# Shaping a minibinder against a NUDIX domain protein

The starting design is a helical minibinder of 84 residues, and its target is a NUDIX domain-containing protein from Bacillales. Every structure and binding effect described here is computed, not measured.

Target sequence: MNFPVSIKGIIIREDNVLLLKNERNEWELPGGRLEKGEAPQKCLIREIKEELNIDCTVKQLVDTWVYEVLPGKQVFIVIYYCECDDFSQLKISEEHVEYGWVSLSKLKQSQIPEGYLNSIFKVI

Starting binder: MKKLTKKQKELRKRFLEDVQEIKKEFGDEINFDEETIESYEAELDYALTKDVDNMSENEIRQAALELLLDFFLRVMEEEEEEEQ

The two are predicted to dock like this:
């Protein structure tokens, strides 16, 4: 059985949130699948480094929600607030099509799953 | 058994409602063992004896989320051991 938990991070800079665009042309929060025996905060730091090449500090737990990726396929999404001091080395990995700093005022108009949208607005 | 304060009852209620929602959403894919739920409720009662009454509404929400995460990961760990 695959471990159905993904750890995601909210990173905000000047009223913009850092998002990744997947192959379905949808925005998602950076982060990824929790591995066996891995602490959630370590998972998030690892995934963000792999995906964006930045070093972040994991702060408070913000939200959880269940995302039905496909009919009958659920993933438990765990969302933390994160802080990062240095974006100068930011570089997207091959896993995603692009990254973006998306304005909080434009998020509701973006192609982003509602669960991520709801969680982002709990931070602000 | 100690009598719970209003804030302790709110935290307990938030946690238990979230557990039931997860159970419904995951259906039969994850075995939510009743003994595990009952054991965690006892740990919740012990945790509730701390300074919950001094928490803001946001801190109570936060504590409930952390309890829910700990519960879910514990359930997943137990399911993995049964598959060995």
């Amino acid at each position: 059985m695959n471990f159905p938990v993904s750890i995601k991070g909210i990173i905000i800079r000047e009223d913009n949130v850092l998002l990744l665009k997947n192959e379905r042309n949808e925005w998602e929060l950076p982060g990824g699948r929790l591995e066996k025996g891995e602490a959630p905060q370590k998972c998030l730091i690892r995934e963000i480094k792999e995906e964006l090449n930045i070093d972040c500090t994991v702060k408070q737990l913000v939200d959880t929600w269940v995302y039905e990726v496909l009919p009958g396929k659920q993933v438990f999404i765990v969302i933390y607030y994160c802080e990062c001091d240095d974006f100068s080395q930011l570089k997207i990995s091959e896993e995603h099509v692009e990254y973006g700093w998306v304005s909080l005022s434009k998020l509701k108009q973006s192609q982003i799953p509602e669960g991520y949208l709801n969680s982002i607005f709990k931070v602000i | 058994m100690k009598k719970l304060t209003k804030k302790q009852k709110e935290l307990r209620k938030r946690f238990l409602e979230d557990v039931q929602e997860i159970k419904k959403e995951f259906g039969d894919e994850i075995n939510f063992d009743e003994e595990t739920i009952e054991s965690y409720e006892a740990e919740l009662d012990y945790a509730l004896t701390k300074d919950v009454d001094n928490m803001s509404e946001n801190e109570i929400r936060q504590a409930a989320l952390e309890l829910l995460l700990d519960f879910f990961l514990r359930v997943m760990e137990e399911e993995e051991e049964e598959e060995q």

The binder rests its first and third helices against a largely hydrophobic surface formed by the target's strands and neighboring loops. From helix 1, Ile22, Glu25 and Phe26 together cover target Val66, Gln74 and Phe76. Along helix 3, Leu65, Leu68, Leu69, Phe72, Leu73 and Met76 form a nonpolar stripe that meets target residues including Phe3, Val5, Pro40, Leu61, Phe76 and Val78. Binder Arg61 and Gln62 hydrogen bond to the target's backbone at Val62 and Leu61, respectively.

Each variant makes substitutions in the running best and is compared with it.

## E79Q

Binder Glu79, late in helix 3, has no lasting contact with the target. Predicted binding after E79Q is improved.

Gln79 makes no lasting contact either, but neighboring Glu80 gains a salt bridge with target Lys36. Removing a charge from this very acidic stretch may help the helix end settle into position. E79Q enters the running best.

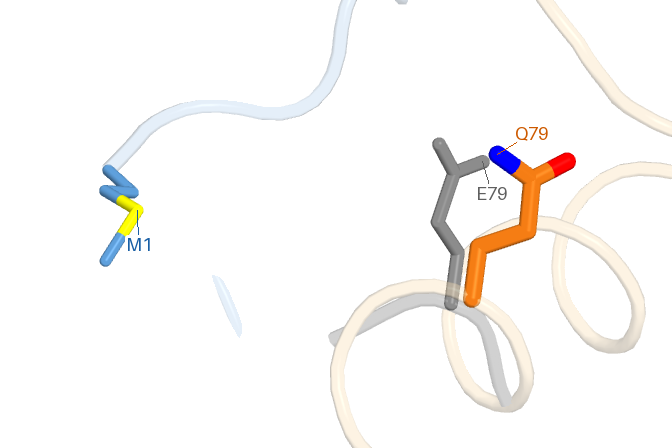
E79Q is shown near target Met1, with the old side chain in gray, the new one in orange and the target in blue. Only one of the repeated predictions is pictured each time, with dashes for its possible hydrogen bonds; some don't hold up in repeat predictions, and the text doesn't count them.

## E29K and L69I

Binder loop residue Glu29 grazes target Gly72, Lys73 and Gln74, while Leu69 in helix 3 lies against target Pro40 and Val78. I'd call this pair neutral for predicted binding.

Lys29 rests on target Gly72. Ile69 keeps target Val78 and exchanges Pro40 for Leu61, Thr64 and Phe76, and binder Gln62 regains its backbone hydrogen bond. This hydrophobic site may accept either isomer, although opposing effects could cancel. Neither substitution is kept.

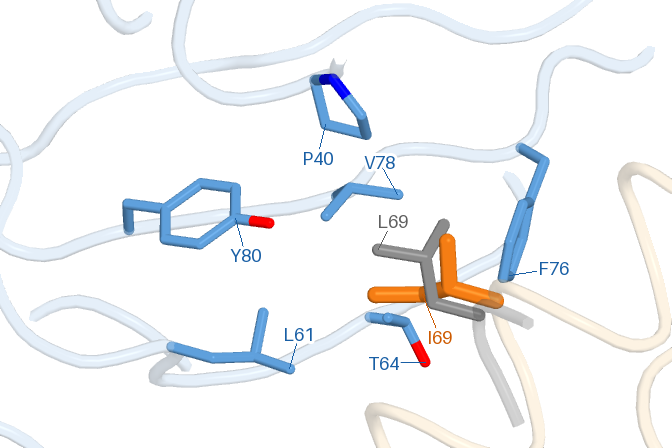
L69I is shown among target Pro40, Leu61, Thr64, Phe76, Val78 and Tyr80.

## F26W and E29M

Binder Phe26 in helix 1 spans target Val66, Gln74, Val75 and Phe76, and Glu29 skims the adjoining target loop. Applied to this binder, F26W with E29M is predicted to be strongly detrimental.

Trp26 retains only target Gln74 and Val75, and Met29 finds no partner. Binder Leu69 and Met76 also lose target Pro40 and Pro4, respectively. The larger ring may displace the binder, but the pairing prevents a firm attribution. Both are dropped.

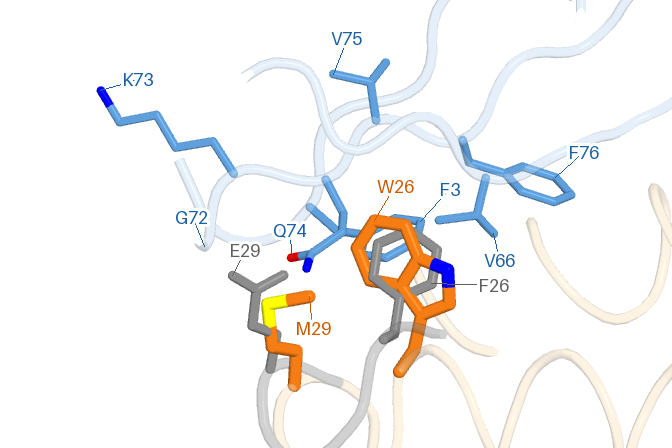
F26W and E29M are shown with target Phe3, Val66 and the stretch from Gly72 to Phe76.

## E25D and Q62S

Binder Glu25 in helix 1 leans on target Val66, and Gln62 in helix 3 only brushes target Gln60 and Leu61 in the current model. With E25D and Q62S, the design is likely a better binder than the running best, by prediction.

Asp25 keeps the Val66 contact. Ser62 sits against target Gln60 and hydrogen bonds to both that residue and the Leu61 backbone. A short polar side chain has little flexibility to lose on binding, which may help here, though neither substitution is tested alone. Both carry forward.

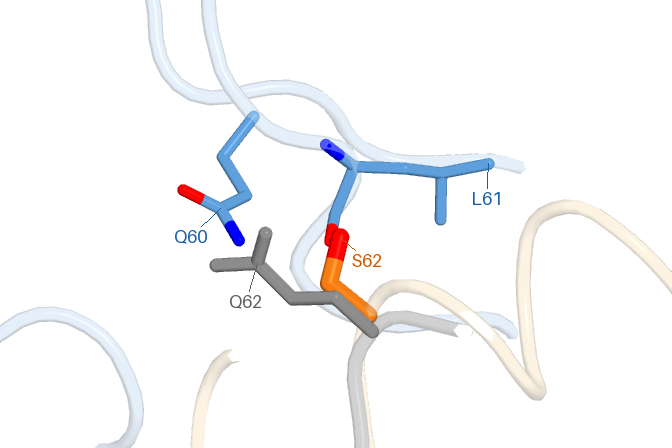
Q62S is shown beside target Gln60 and Leu61.

## E38A and L68K

Binder Glu38 in helix 2 has no regular target partner, whereas Leu68 in helix 3 contacts target Thr64 and Phe76. Modelled binding after E38A and L68K is reduced.

Ala38 stays out of contact. Lys68 hydrogen bonds to target Thr64 and still reaches Phe76. Helix 1 rearranges its contacts: Ile22 loses target Phe76, and Phe26 trades target Pro4 and Gln74 for Phe3. A charge beside this nonpolar patch may cost more than the hydrogen bond returns. The pair is set aside.

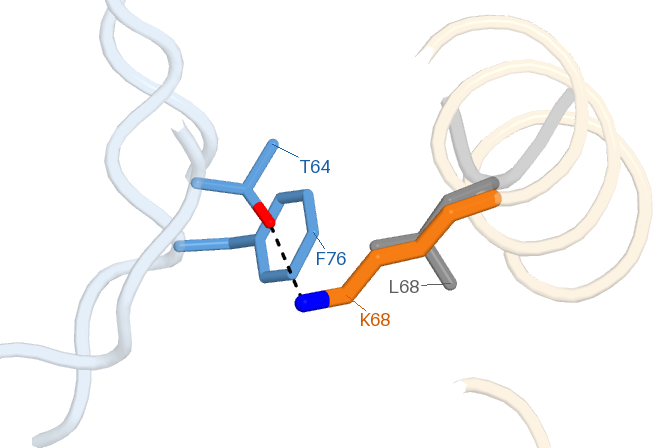
L68K is shown with target Thr64 and Phe76.

## N58F

Binder Asn58, near the start of helix 3, lightly touches target Gln60. I'd call N58F neutral for binding in the model.

Phe58 lies more fully against Gln60, but a ring on a polar residue at the interface edge probably buries little useful hydrophobic surface. Asn58 stays.

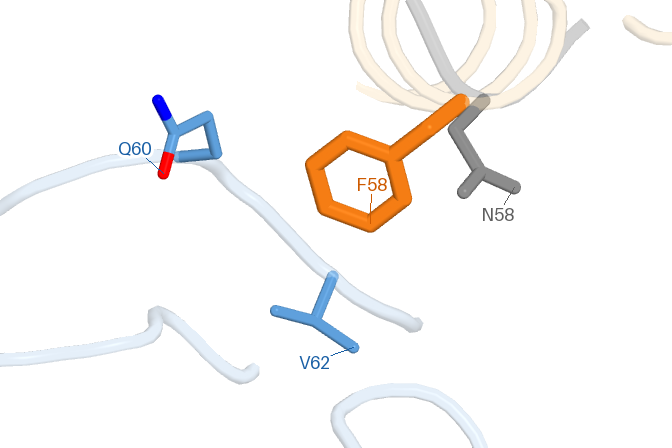
N58F is shown near target Gln60 and Val62.

## F72W

Binder Phe72, in the middle of the helix 3 stripe, sits against target Val5 and Phe76. Applied to this binder, F72W is predicted to be highly detrimental.

Trp72 has the same partners, while binder Phe26 loses target Pro4. These contacts hardly explain so large a drop. The site may fit a phenyl ring closely, leaving little room for an indole or its polar NH. Phe72 is retained.

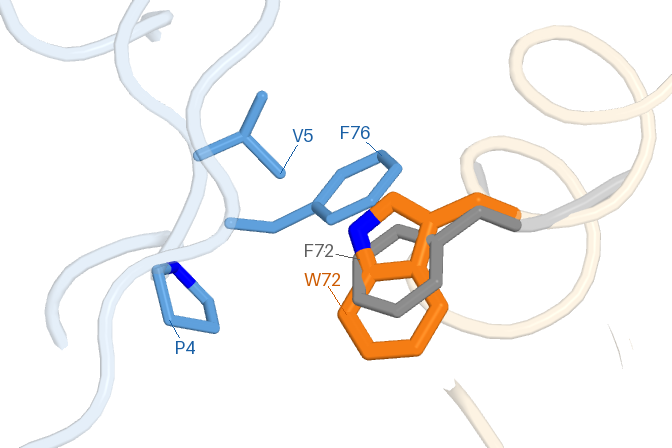
F72W is shown with target Pro4, Val5 and Phe76.

## D25L and F72Y

Binder Asp25 touches target Val66, and Phe72 rests on target Val5 and Phe76. D25L with F72Y likely makes a poorer binder than the running best, according to the prediction.

Both new residues keep those partners. Binder Ile30 gains target Phe3, but Phe26 loses target Pro4, Val75 and Phe76. As with tryptophan, extra bulk and polarity at position 72 may disturb nearby packing, although Leu25 could contribute. Neither is adopted.

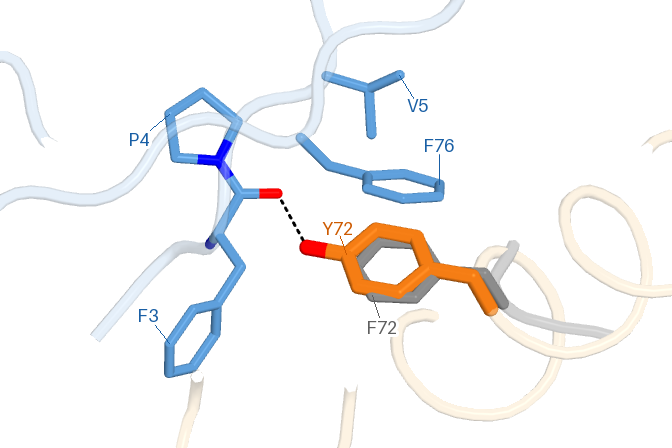
F72Y is shown with target Phe3, Pro4, Val5 and Phe76.

## E59S

Binder Glu59, early in helix 3, makes only glancing contact with target Gln60. Computed binding after E59S is sharply reduced.

Ser59 loses that contact, which seems too little to explain the result. Glutamate favors helices more than serine does and can stabilize their first turn, so the cost may lie within the binder. Glu59 remains.

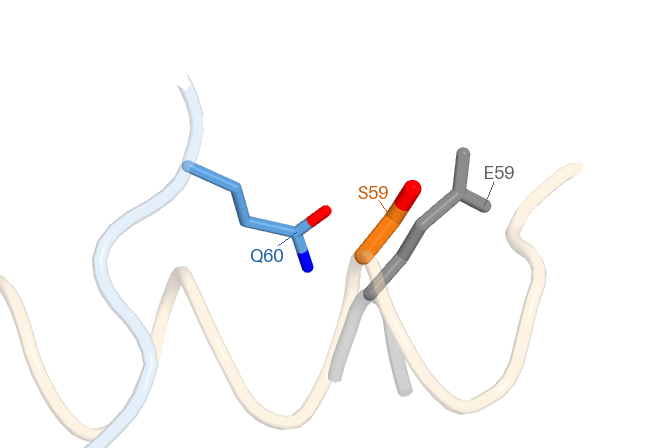
E59S is shown near target Gln60.

## D25W and E66W

Binder Asp25 meets target Val66, and Glu66 in helix 3 lies along target Leu61. I'd call D25W with E66W a heavy loser for predicted binding.

Trp25 adds target Gln74, while Trp66 leaves target Leu61 for Ala39 and Pro40. Binder Leu68 loses target Phe76, and Glu77 loses target Phe3. Bulky rings at the margins may pry the central surfaces apart. Both are discarded.

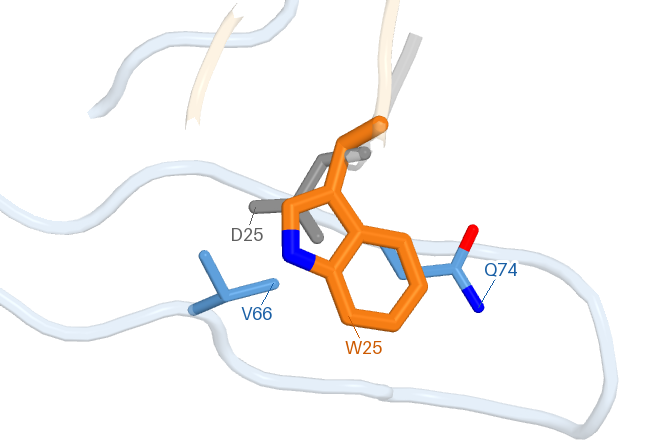
D25W is shown with target Val66 and Gln74, with the old binder laid onto the new pose.

## L65H

Binder Leu65 in helix 3 covers the target stretch from Leu61 to Thr64. Applied to this binder, L65H is predicted to be neutral.

His65 loses target Val62 but hydrogen bonds to Asp63 and Thr64, and binder Phe72 gains target Pro4. On this partly polar patch, new hydrogen bonds may just offset the cost of stripping water from histidine. The running best keeps Leu65.

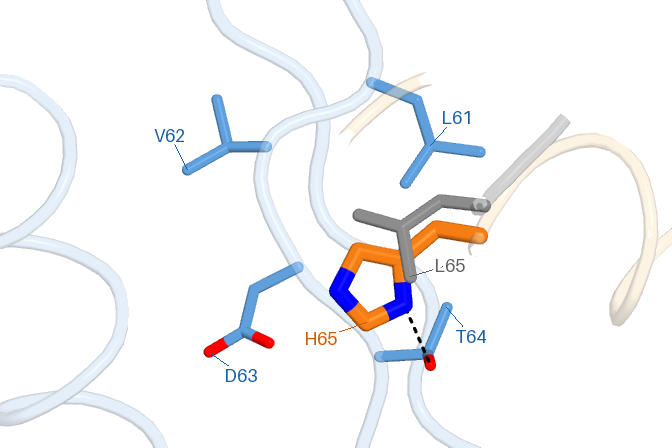
L65H is shown against target Leu61, Val62, Asp63 and Thr64.

## I22L and F26L

In helix 1, binder Ile22 contacts target Phe76, and Phe26 spreads over target Pro4, Val66, Gln74, Val75 and Phe76. With I22L and F26L, the design is expected to bind better than the running best.

Leu22 keeps Phe76, while Leu26 touches target Phe3 and Val66. Binder Ile30 and Phe72 also gain Phe3, and the backbone of Asp25 hydrogen bonds to target Gln74. Meanwhile, binder Leu68, Met76 and Glu77 loosen from target Phe76, Pro4 and Phe3, respectively.

A smaller residue at position 26 may let the binder close around target Phe3, consistent with the poor showing of the Trp26 variant. The credit belongs to the pair, and both carry forward.

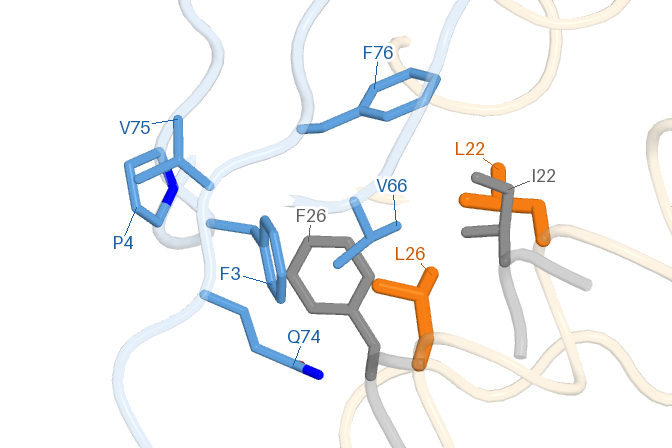
I22L and F26L are shown with target Phe3, Pro4, Val66, Gln74, Val75 and Phe76.

## L68K and L73F

Binder Leu68 now only grazes target Thr64 and Phe76, and Leu73, further along helix 3, contacts target Leu34. Predicted binding after L68K and L73F is reduced.

Lys68 hydrogen bonds to Thr64, and Phe73 adds target Val5 and Pro40. However, binder Ile30 and Phe72 lose target Phe3, and Leu69 loses Pro40. The ring may crowd its neighbors, or the lysine may be unwelcome. Neither is kept.

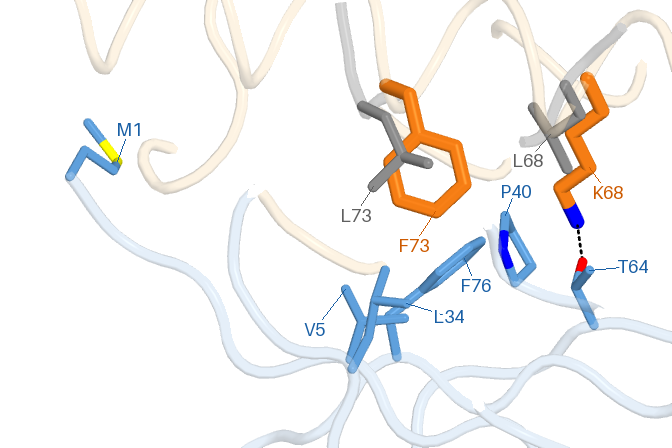
L68K and L73F are shown with target Met1, Val5, Leu34, Pro40, Thr64 and Phe76.

## F15Y and F32K

Neither binder Phe15 in helix 1 nor Phe32 in the following loop holds a contact with the target. I'd call F15Y with F32K a major loser for modelled binding.

Tyr15 and Lys32 also stay clear, and binder Ile30 loses target Phe3. The phenylalanines may support the binder's own core, where added polarity could unsettle the loop carrying Ile30. Both phenylalanines stay.

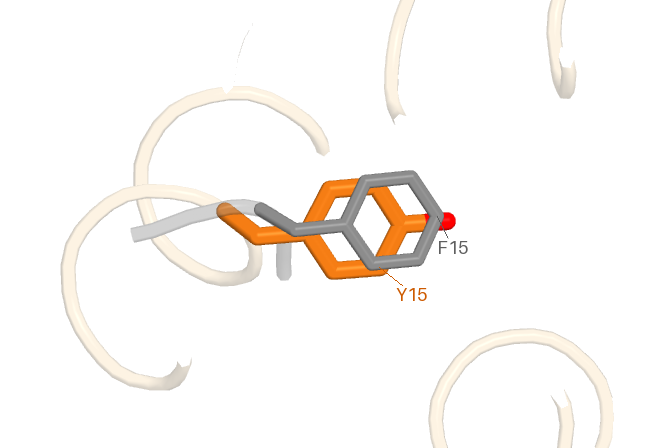
F15Y is shown with no target residue close enough to draw.

## D45E and L68K

Binder Asp45 in helix 2 does not engage the target, and Leu68 skims target Thr64 and Phe76. Applied to this binder, D45E with L68K is predicted to be severely detrimental.

Glu45 makes no contact, and Lys68 again bonds to Thr64. Binder Asp25 loses both target Val66 and its backbone hydrogen bond to Gln74. Every variant containing Lys68 fares worse, which casts suspicion on the lysine without isolating it. This pair is dropped.

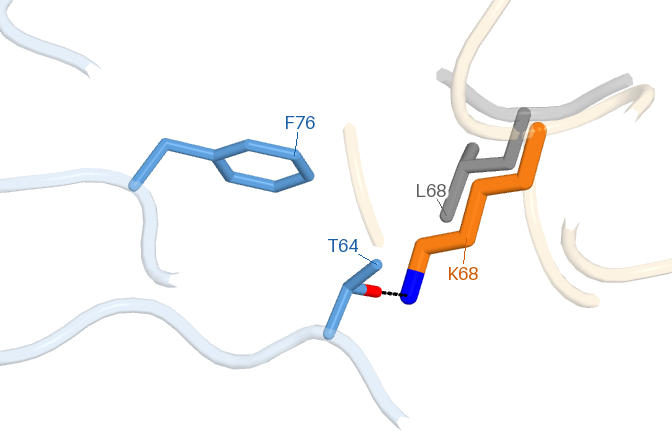
L68K is shown beside target Thr64 and Phe76.

## N54G and N58F

Binder Asn54, in the loop before helix 3, and Asn58 both lack stable target contacts in the running best. N54G with N58F is predicted to give a poorer binder.

Gly54 touches nothing on the target, Phe58 again meets target Gln60, and binder Leu73 loses target Leu34. Because N58F alone was neutral in an earlier background, loop flexibility from glycine is the likelier cause. Both asparagines are retained.

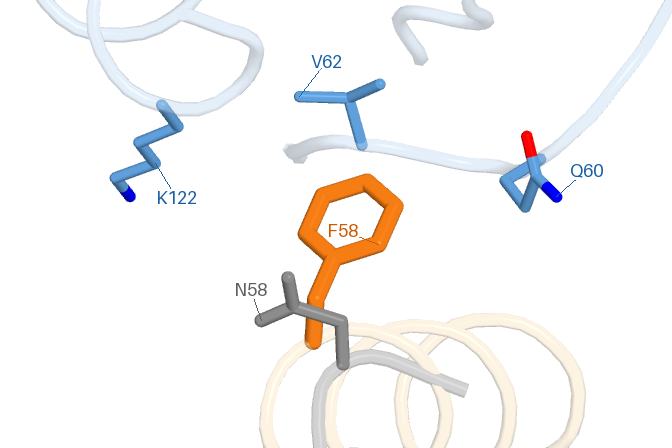
N58F is shown with target Gln60, Val62 and Lys122.

## S62Y and L65V

Binder Ser62 hydrogen bonds to the backbone of target Leu61, and Leu65 lies over target Leu61 and Asp63. Computed binding after S62Y and L65V is reduced.

Tyr62 reaches target Gln60, Val62 and Ile124, bonding instead to the Lys122 backbone. Val65 adds target Val62, and binder Leu26 gains target Gln74. Yet binder Leu69, Phe72 and Leu73 lose target Pro40, Phe3 and Leu34, respectively. Tyrosine may tilt helix 3, and valine is a weaker helix former. Neither is adopted.

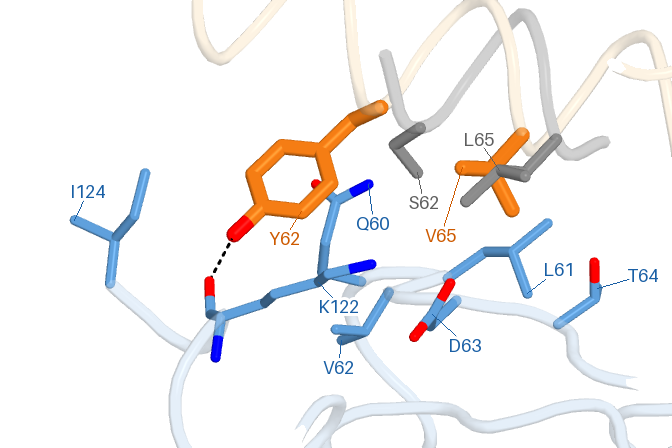
S62Y and L65V are shown with target Gln60 through Thr64, Lys122 and Ile124.

## L68I and E83L

Binder Leu68 lightly touches target Thr64 and Phe76, while Glu83, near the end of helix 3, has no fixed partner. I'd call L68I with E83L a substantial loser for predicted binding.

Ile68 only brushes Thr64, and Leu83 stays out of contact. The contacts leave so large a loss unexplained, though branching near the backbone at position 68 could strain the binder's own packing. Both are left out.

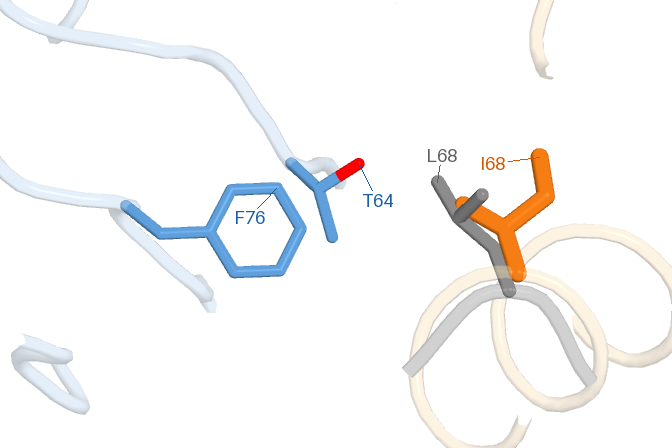
L68I is shown with target Thr64 and Phe76.

## The final design

The best design overall carries I22L, E25D, F26L, Q62S and E79Q. It is predicted to bind far better than the starting design, and its interface is modelled with confidence.

Final binder: MKKLTKKQKELRKRFLEDVQELKKDLGDEINFDEETIESYEAELDYALTKDVDNMSENEIRSAALELLLDFFLRVMEEQEEEEQ

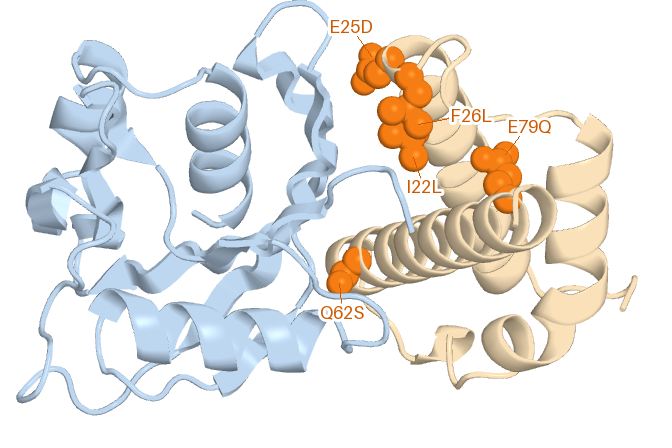
The final complex shows the target in pale blue, the binder in pale orange and the side chains that differ from the start as orange spheres.

## What this target wants

The predictions favor a close-fitting hydrophobic center. Binder Phe72 meets target Phe3, Val5 and Phe76, while Leu22, Leu26 and Ile30 help cover target Phe76, Val66 and Phe3. Medium aliphatic residues suit position 69, over target Pro40, Leu61 and Val78, and position 73, beside target Leu34. Position 65 accepts leucine or a hydrogen-bonding histidine.

At the margins, the predictions favor polar residues: Asp25 by target Val66 and Gln74, Ser62 at the target's Leu61 backbone, and neutral Gln79 next to Glu80, which pairs with target Lys36.

The clearest substitutions to avoid are F72W and E59S, each strongly unfavorable alone in the models. Paired variants also argue against large aromatics at positions 25, 26, 62, 66 and 73, and against replacing Leu68 with lysine or isoleucine. Finally, the predictions favor preserving Phe15, Phe32 and Asn54, which may support the binder's shape without touching the target.